Fitting a nanobody to the helical face of a STAS domain

A helical protein surface poses a problem of mixed chemistry. Its alanines, leucines and isoleucines favor a close nonpolar cover, while the polar groups among them need hydrogen-bond partners in exchange for the water they lose. The surface here belongs to a STAS domain-containing protein from Candidatus Falkowbacteria, and the binder is a nanobody. All structures and binding outcomes below are predictions from a model, and none has been measured in an assay.

Target sequence: MIKLSRKEIDMHSIPMEERGDIVILRLDGPLDPAHANALQHYLAILLTAGWKKVIIDMNEVSAILSYGCGTLTHLIKEAKQNGMQMKFFGFQPEPKAVLERNNIDKILPCYATEEEAIASFSS

Starting nanobody: QVQLQESGGGLVQAGGSLRLSCAASGSSFIFYVMGWYRQAPGKLRELVAAIFVDGFTLYADSVKGRFTISRDNAKNTVYLQMNSLKAEDTAVYYCNALLRSGGKYQAYWGQGTQVTVSS

Modelled complex:
Amino acid sequence: MIKLSRKEIDMHSIPMEERGDIVILRLDGPLDPAHANALQHYLAILLTAGWKKVIIDMNEVSAILSYGCGTLTHLIKEAKQNGMQMKFFGFQPEPKAVLERNNIDKILPCYATEEEAIASFSS
Amino acid sequence: QVQLQESGGGLVQAGGSLRLSCAASGSSFIFYVMGWYRQAPGKLRELVAAIFVDGFTLYADSVKGRFTISRDNAKNTVYLQMNSLKAEDTAVYYCNALLRSGGKYQAYWGQGTQVTVSS
């Protein structure tokens, strides 16, 4: 595992927190094309750094546009292909309804809280 | 499939500057995410900076404002300009190339170049 910074100042900075062997990415704002691109960049860096357990914090994500569902499913698939477990927590009601309407909720590992998402790696 | 050679390391006084270079051999340099990582004795290797194919850059918080990553695709070379160096920047610096193909990622590493910052 390679140590990462807690905070980035690049375009669409996504705060990162290391919790043992888990990295938490904290999204803020709508899941738009810029956020989708930033997440793909972070996935690449996390894979290079050898992180295998990643949690995406959705508490501050106010909206998921239609292509945002495609982004989430793509990220999960790519993480899995590369030996990474990617999990999510804290969906707001409207973004959660978007996932449900698109039948994405059945394939995303989603949890209500950060603690539940972290605990899910211990089984 | 790509070979990486770092250069430009050395001994420098605190507050000084160094420029690291990483020459890549092999095909398809323009499709690689290029990065600099560093490892101090007894510590884990850590990200310093990365530059993506689309020009997106990432920096570790510890180097933001002091270090600049850049690439020259015509010369198949990535650079790290290191200014305002501090003792905590002392480490072996490694070049990394990352290729994404078909959703799979393949990483290649250089052998590293030593940077030593004295007070």

Residues are numbered sequentially along each chain, without antibody numbering conventions. Every substitution is in the nanobody, and target residues are identified as such. Each candidate is made from the working design, the best one so far, and compared with it.

The first candidate combines F56V and T57D in CDR2 with R100Y in CDR3. Phe56 rests on target His41, Thr57 grazes target Asp10, and Arg100 forms a salt bridge with target Glu78 and a hydrogen bond with target His74. Predicted binding is weakened. Val56 meets target Met11 and His41, while Asp57 has no steady partner. Tyr100 hydrogen-bonds to target Glu78 but cannot pair with its charge, a plausible part of the cost.

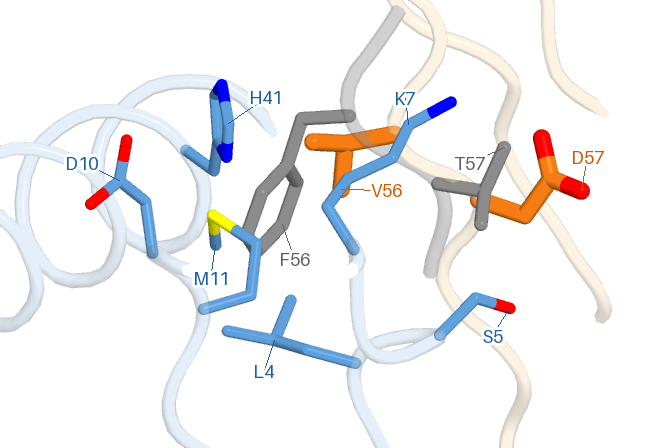
F56V and T57D near target Asp10, Met11 and His41, with old side chains in gray, new ones in orange and target residues in blue. These views use one predicted model apiece and draw its polar contacts as dashes; the text goes by what most predictions agree on, which may be fewer bonds.

The next candidate carries A50S, L58S and Y105L. In CDR2, Ala50 lies at the edge of target Ile45 and Leu58 covers target Tyr42. Tyr105, in CDR3, lies against target Ala44, Leu47, Glu78 and Asn82 and hydrogen-bonds to target Gln40 and Glu78. The model expects greatly diminished binding and finds no reliable pose. Losing both nonpolar cover and the tyrosine hydroxyl may be responsible.

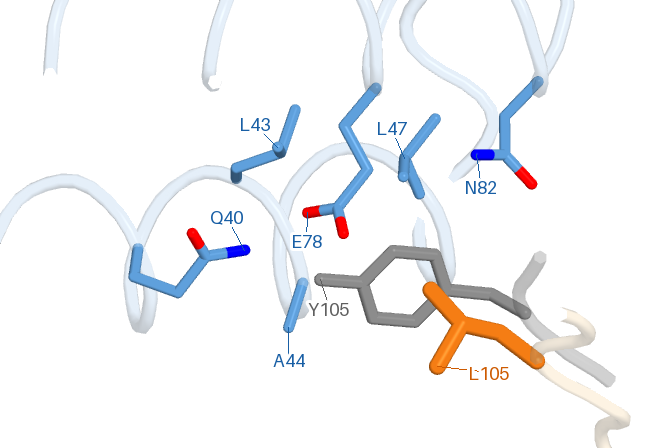
Y105L laid onto the earlier design's pose, beside target Gln40, Ala44, Leu47 and Glu78.

Another candidate joins Y59R, L98R and Y105G. Tyr59 in CDR2 brushes target Glu8 and Asp10, Leu98 in CDR3 touches target Ala44, and Tyr105 spans two target helices. The set likely makes a much looser binder, by prediction, and no placement is convincing. Glycine removes the spanning ring and arginine brings charge to a nonpolar spot, so either could be costly.

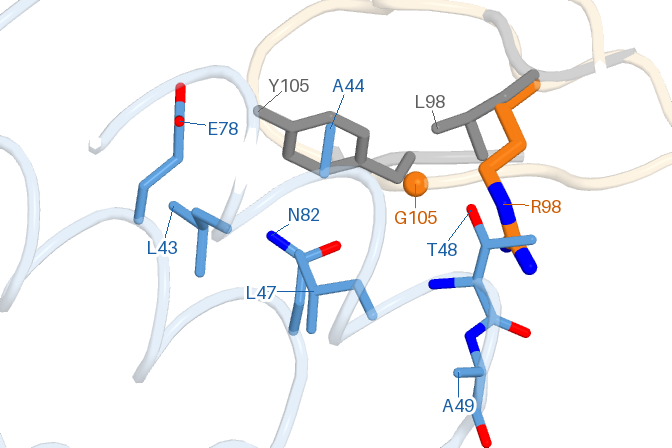
Y105G and L98R laid onto the earlier design's pose, near target Ala44, Leu47 and Thr48.

D54F, R100Y and Y105Q change three hydrogen-bonding side chains. Asp54 in CDR2 bonds to target Asn37 and His41, while Arg100 and Tyr105 share target Glu78. The prediction is for severely weakened binding, with no dependable pose. R100Y has already appeared in a complex that held together, which directs suspicion toward the other substitutions.

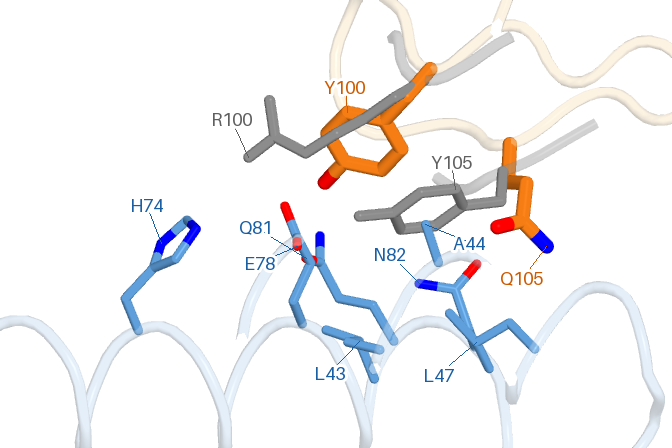
R100Y and Y105Q laid onto the earlier design's pose, near target Leu47, His74 and Glu78.

F52I and D54S both fall in CDR2, where Phe52 covers target His41 and Ile45 and Asp54 makes its hydrogen bonds. Given this pair, the model expects diminished binding. Ile52 reaches only target His41, and Ser54 scarcely touches it. Nanobody Tyr32 gains contacts with target His41 and Ala44, apparently too little to repay the lost ring and carboxylate.

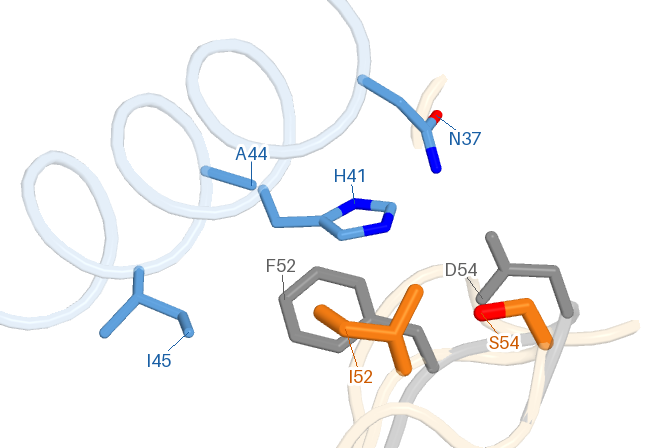
F52I and D54S beside target Asn37, His41 and Ile45.

Y59R returns, now with Y105W. Tyr59 is peripheral, whereas Tyr105 lies among target Gln40, Ala44, Leu47, Glu78 and Asn82. The computed result is a looser binder. Arg59 finds no lasting contact. Trp105 keeps much of the packing and a bond to target Glu78 but loses target Gln40, and the pose shifts, breaking framework contacts with target Ile2 and Lys3. The larger ring may be an imperfect fit.

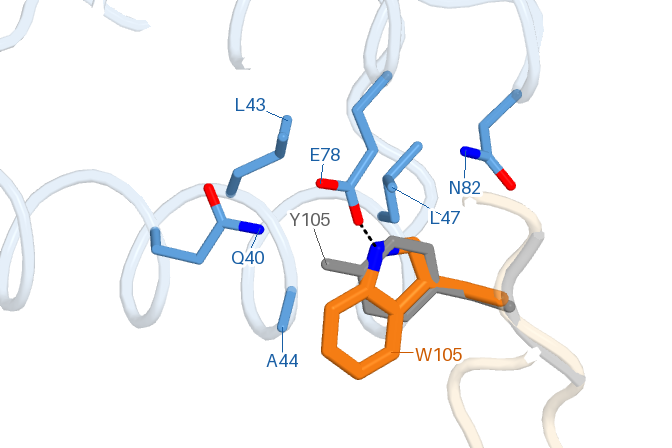
Y105W among target Gln40, Ala44, Leu47, Glu78 and Asn82.

The following candidate pairs A50V with K104Y. Ala50 hardly reaches target Ile45, and Lys104 in CDR3 lies along target Gln81, bonding to its backbone. Predicted binding is about unchanged, and neither substitution is kept. Val50 now presses on target Ile45, and Tyr104 touches target Gln81 without the hydrogen bond. Either both changes matter little or they offset each other.

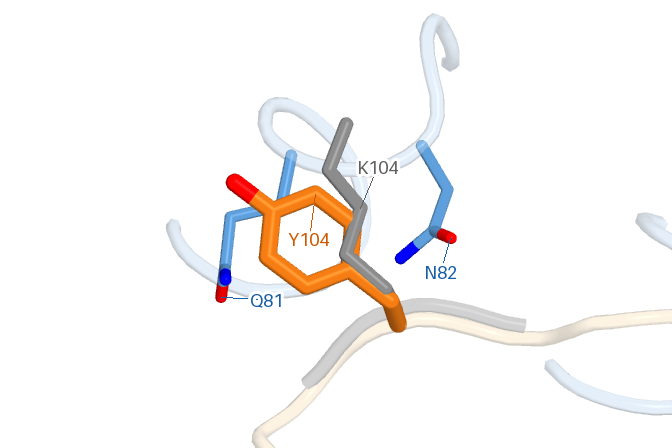
K104Y beside target Gln81 and Asn82.

F56V is next combined with G102A and K104Q. Phe56 contacts target His41, while Gly102 skims target Gln81 and Lys104 bonds to it. The model expects essentially unaltered binding, and the working design stays. Val56 still meets target His41, Ala102 remains marginal, and Gln104 keeps only the packing. The lysine's hydrogen bond seems dispensable, and valine looks tolerable at position 56.

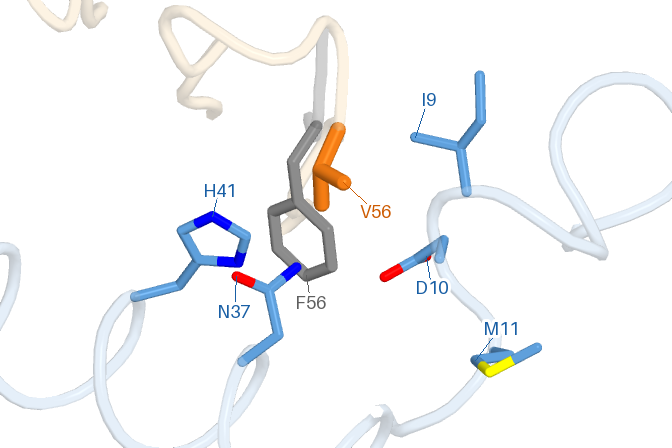
F56V near target Met11, Asn37 and His41.

F52L and F56Y alter two rings that touch target His41, the first of which also covers target Ile45. Together they are predicted to make a far looser binder, with no trustworthy pose. As with isoleucine, an aliphatic residue at position 52 may be a poor replacement for a flat ring, though this pair cannot settle the matter.

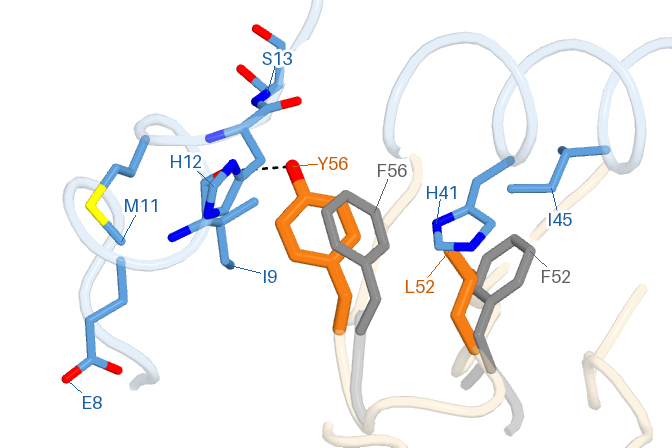
F56Y and F52L near target His12, His41 and Ile45.

F56Y then appears with L58I, at CDR2 positions that touch target His41 and Tyr42 respectively. Predicted binding is improved, and both substitutions enter the working design. Tyr56 keeps target His41, adds target Ala38 and hydrogen-bonds to the backbone of target His12, while Ile58 still covers target Tyr42. The hydroxyl offers a reasonable explanation, although isoleucine may contribute. The result also points to F52L as the likelier liability in the preceding candidate.

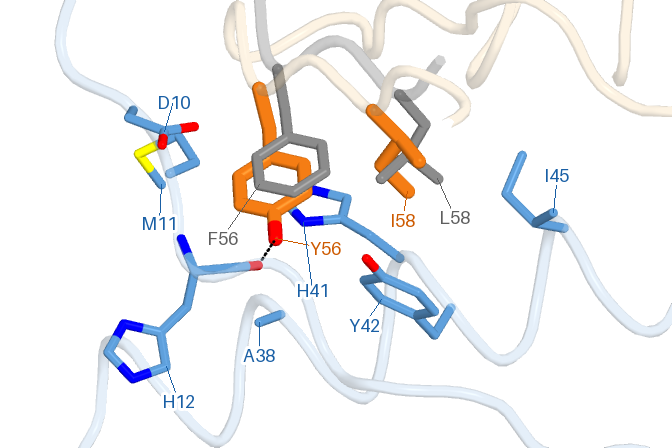
F56Y and L58I with target His12, Ala38, His41 and Tyr42.

The next set is V33K, A50V and G103R. Val33 in CDR1 and Ala50 sit at the margin of target Ile45, and Gly103 in CDR3 bonds through its backbone to target Asn82. The model expects binding to stay about level, so none is retained. Lys33 touches target Ala44 and Ile45 and bonds to target Thr48, while Val50 adds little. Arg103 keeps the backbone bond and gains packing, but its positive charge approaches target Lys77, perhaps cancelling the gains.

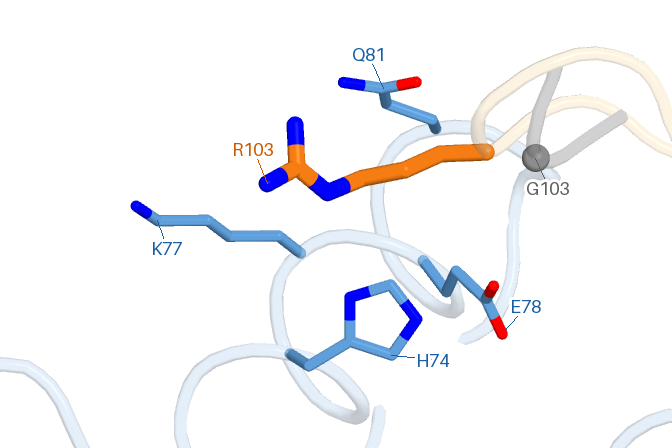
G103R near target Lys77, Glu78 and Gln81.

Y32N, Y56F and K104S involve all three CDRs. Tyr32 rests on target Ala44, Tyr56 reaches target His12, Ala38 and His41, and Lys104 lies on target Gln81. The modelled binder is looser. Asn32 loses steady contact, Ser104 makes only a glancing one, and Phe56 keeps target His41 alone. This fits a useful role for the hydroxyl in this pose without isolating it.

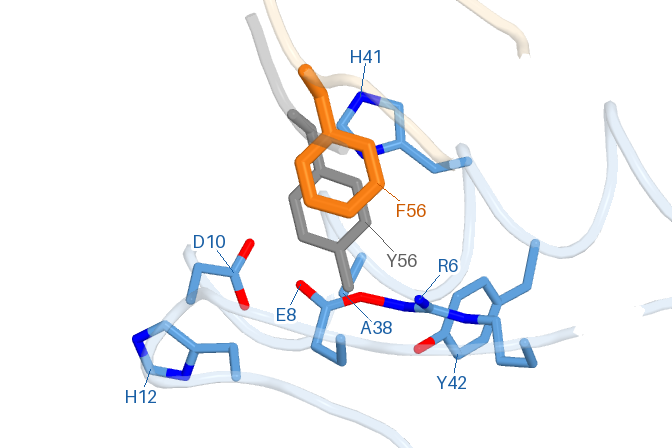
Y56F near target His12, Ala38 and His41.

A50L and F52T act on neighbors in CDR2. Ala50 grazes target Ile45, and Phe52 now covers target His41, Ala44 and Ile45. Predicted binding is sharply weakened, and the model cannot place the nanobody with confidence. Threonine probably covers too little of the helix, and leucine may crowd position 50.

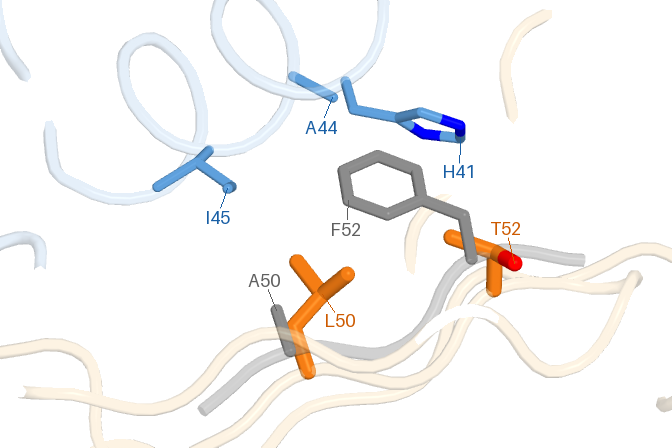
F52T and A50L beside target His41, Ala44 and Ile45.

F52S comes with N96D and L98I in CDR3. Phe52 lies across the helix, Asn96 brushes target Thr48, and Leu98 meets target Ala44. The model expects heavily diminished binding and offers no reliable pose. Removal of the Phe52 ring is again a likely cause, though the new charge and branching may add to it.

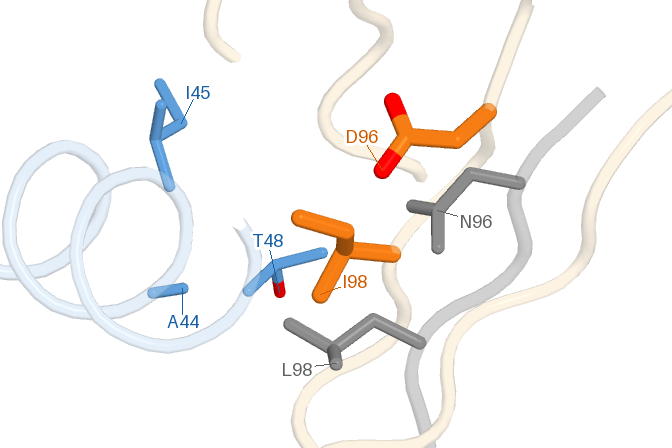
L98I and N96D near target Ala44, Ile45 and Thr48.

Another candidate carries F29D, L98A and K104I. Phe29 in CDR1 has no steady target contact, Leu98 touches target Ala44, and Lys104 touches target Gln81. These are predicted to make a much tighter binder, and all three are carried forward. Asp29 stays out of contact, Ile104 lies on target Gln81, and Ala98 meets target Thr48 as the pose shifts. Nanobody Val33, Tyr37 and Leu47 gain target Thr48, Ala49 and Met16 respectively, while the hydrogen bonds to target Asn37 and His12 disappear. A smaller residue at position 98 may let the nanobody settle differently, but no substitution can be credited alone.

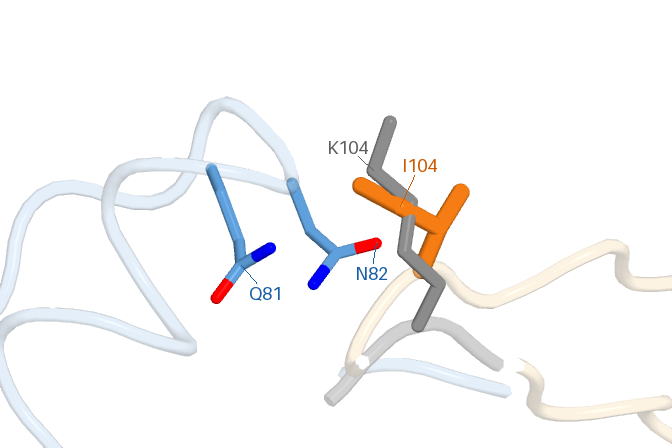
K104I beside target Gln81 and Asn82.

Y32D, Y56Q and Y105I replace three tyrosines. Tyr32 grazes target Ala44, Tyr56 covers target Ala38 and His41, and Tyr105 still joins target Ala44 and Leu47 to Glu78 and Asn82. Predicted binding is greatly weakened. Asp32 has no stable partner, and Gln56 gains hydrogen bonds to target Asn37 and His41. Ile105 keeps target Leu47 and Asn82 but loses Ala44 and Glu78, suggesting that new polar bonds elsewhere do not make up for this ring.

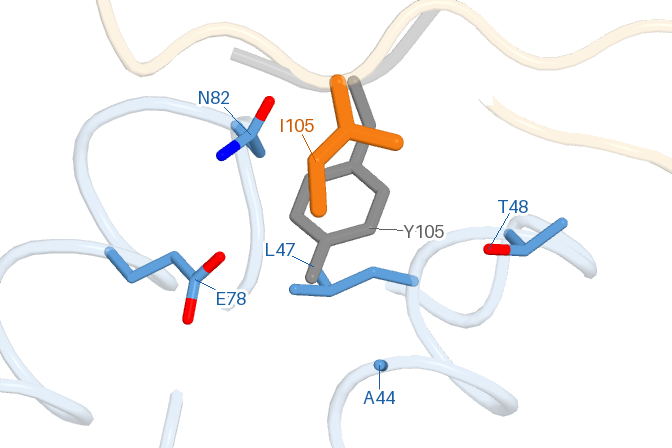
Y105I among target Ala44, Leu47, Glu78 and Asn82.

A50F and N96Y introduce rings where Ala50 now rests on target Ile45 and Asn96 bonds to the backbone of target Thr48. The model expects much diminished binding. Phe50 and Tyr96 keep these partners, but the pose shifts and the contacts gained by nanobody Val33, Tyr37 and Leu47 are lost. The added bulk probably pushes the surfaces out of register.

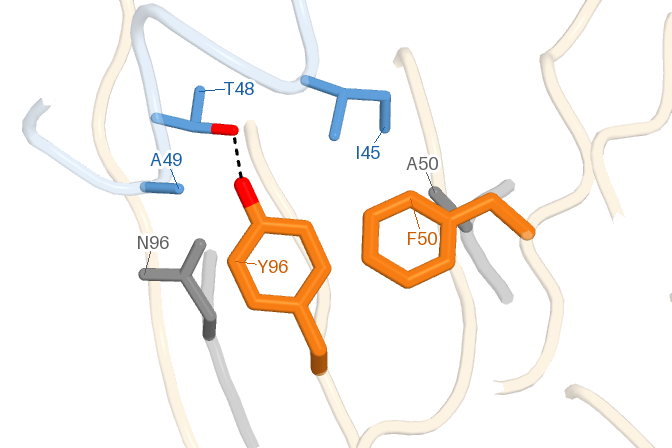
N96Y and A50F beside target Ile45, Thr48 and Ala49.

The best design overall carries F29D, F56Y, L58I, L98A and K104I. Its modelled interface is confident, and its predicted binding is far better than that of the starting nanobody.

Final nanobody: QVQLQESGGGLVQAGGSLRLSCAASGSSDIFYVMGWYRQAPGKLRELVAAIFVDGYTIYADSVKGRFTISRDNAKNTVYLQMNSLKAEDTAVYYCNAALRSGGIYQAYWGQGTQVTVSS

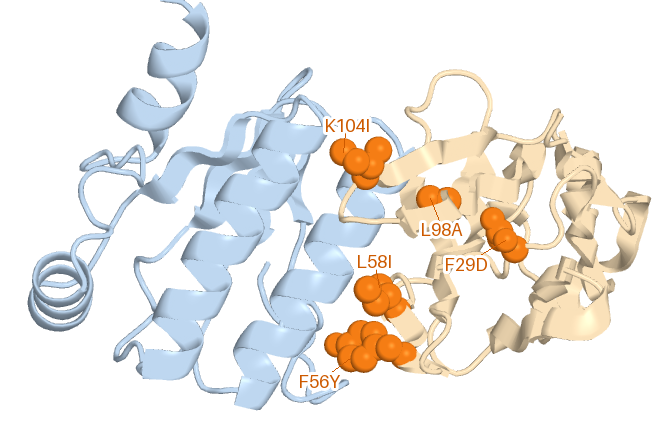
The final complex, with the target in pale blue, the nanobody in pale orange and side chains that differ from the start as orange spheres.

For this target, the predictions favor two aromatic anchors: Phe52 over target His41, Ala44 and Ile45, and Tyr105 against target Ala44, Leu47 and Asn82, with a hydrogen bond to target Glu78. Every candidate replacing either fares worse, although always with other substitutions present. Tyr56 and a nonpolar Ile58 extend the cover over target Ala38, His41 and Tyr42. Asp54 and Arg100 supply polar partners for target His41 and Glu78, while the backbone at nanobody positions 102 and 103 bonds to target Gln81 and Asn82.

Along target Ile45 and Thr48, the predictions favor compact side chains: alanine or valine at nanobody position 50, asparagine at 96 and alanine at 98. Position 104 accepts varied side chains long enough to lie on target Gln81. The changes to avoid, as modelled, are removing or reshaping the anchor rings and adding bulk at the closely fitting positions beside the helix.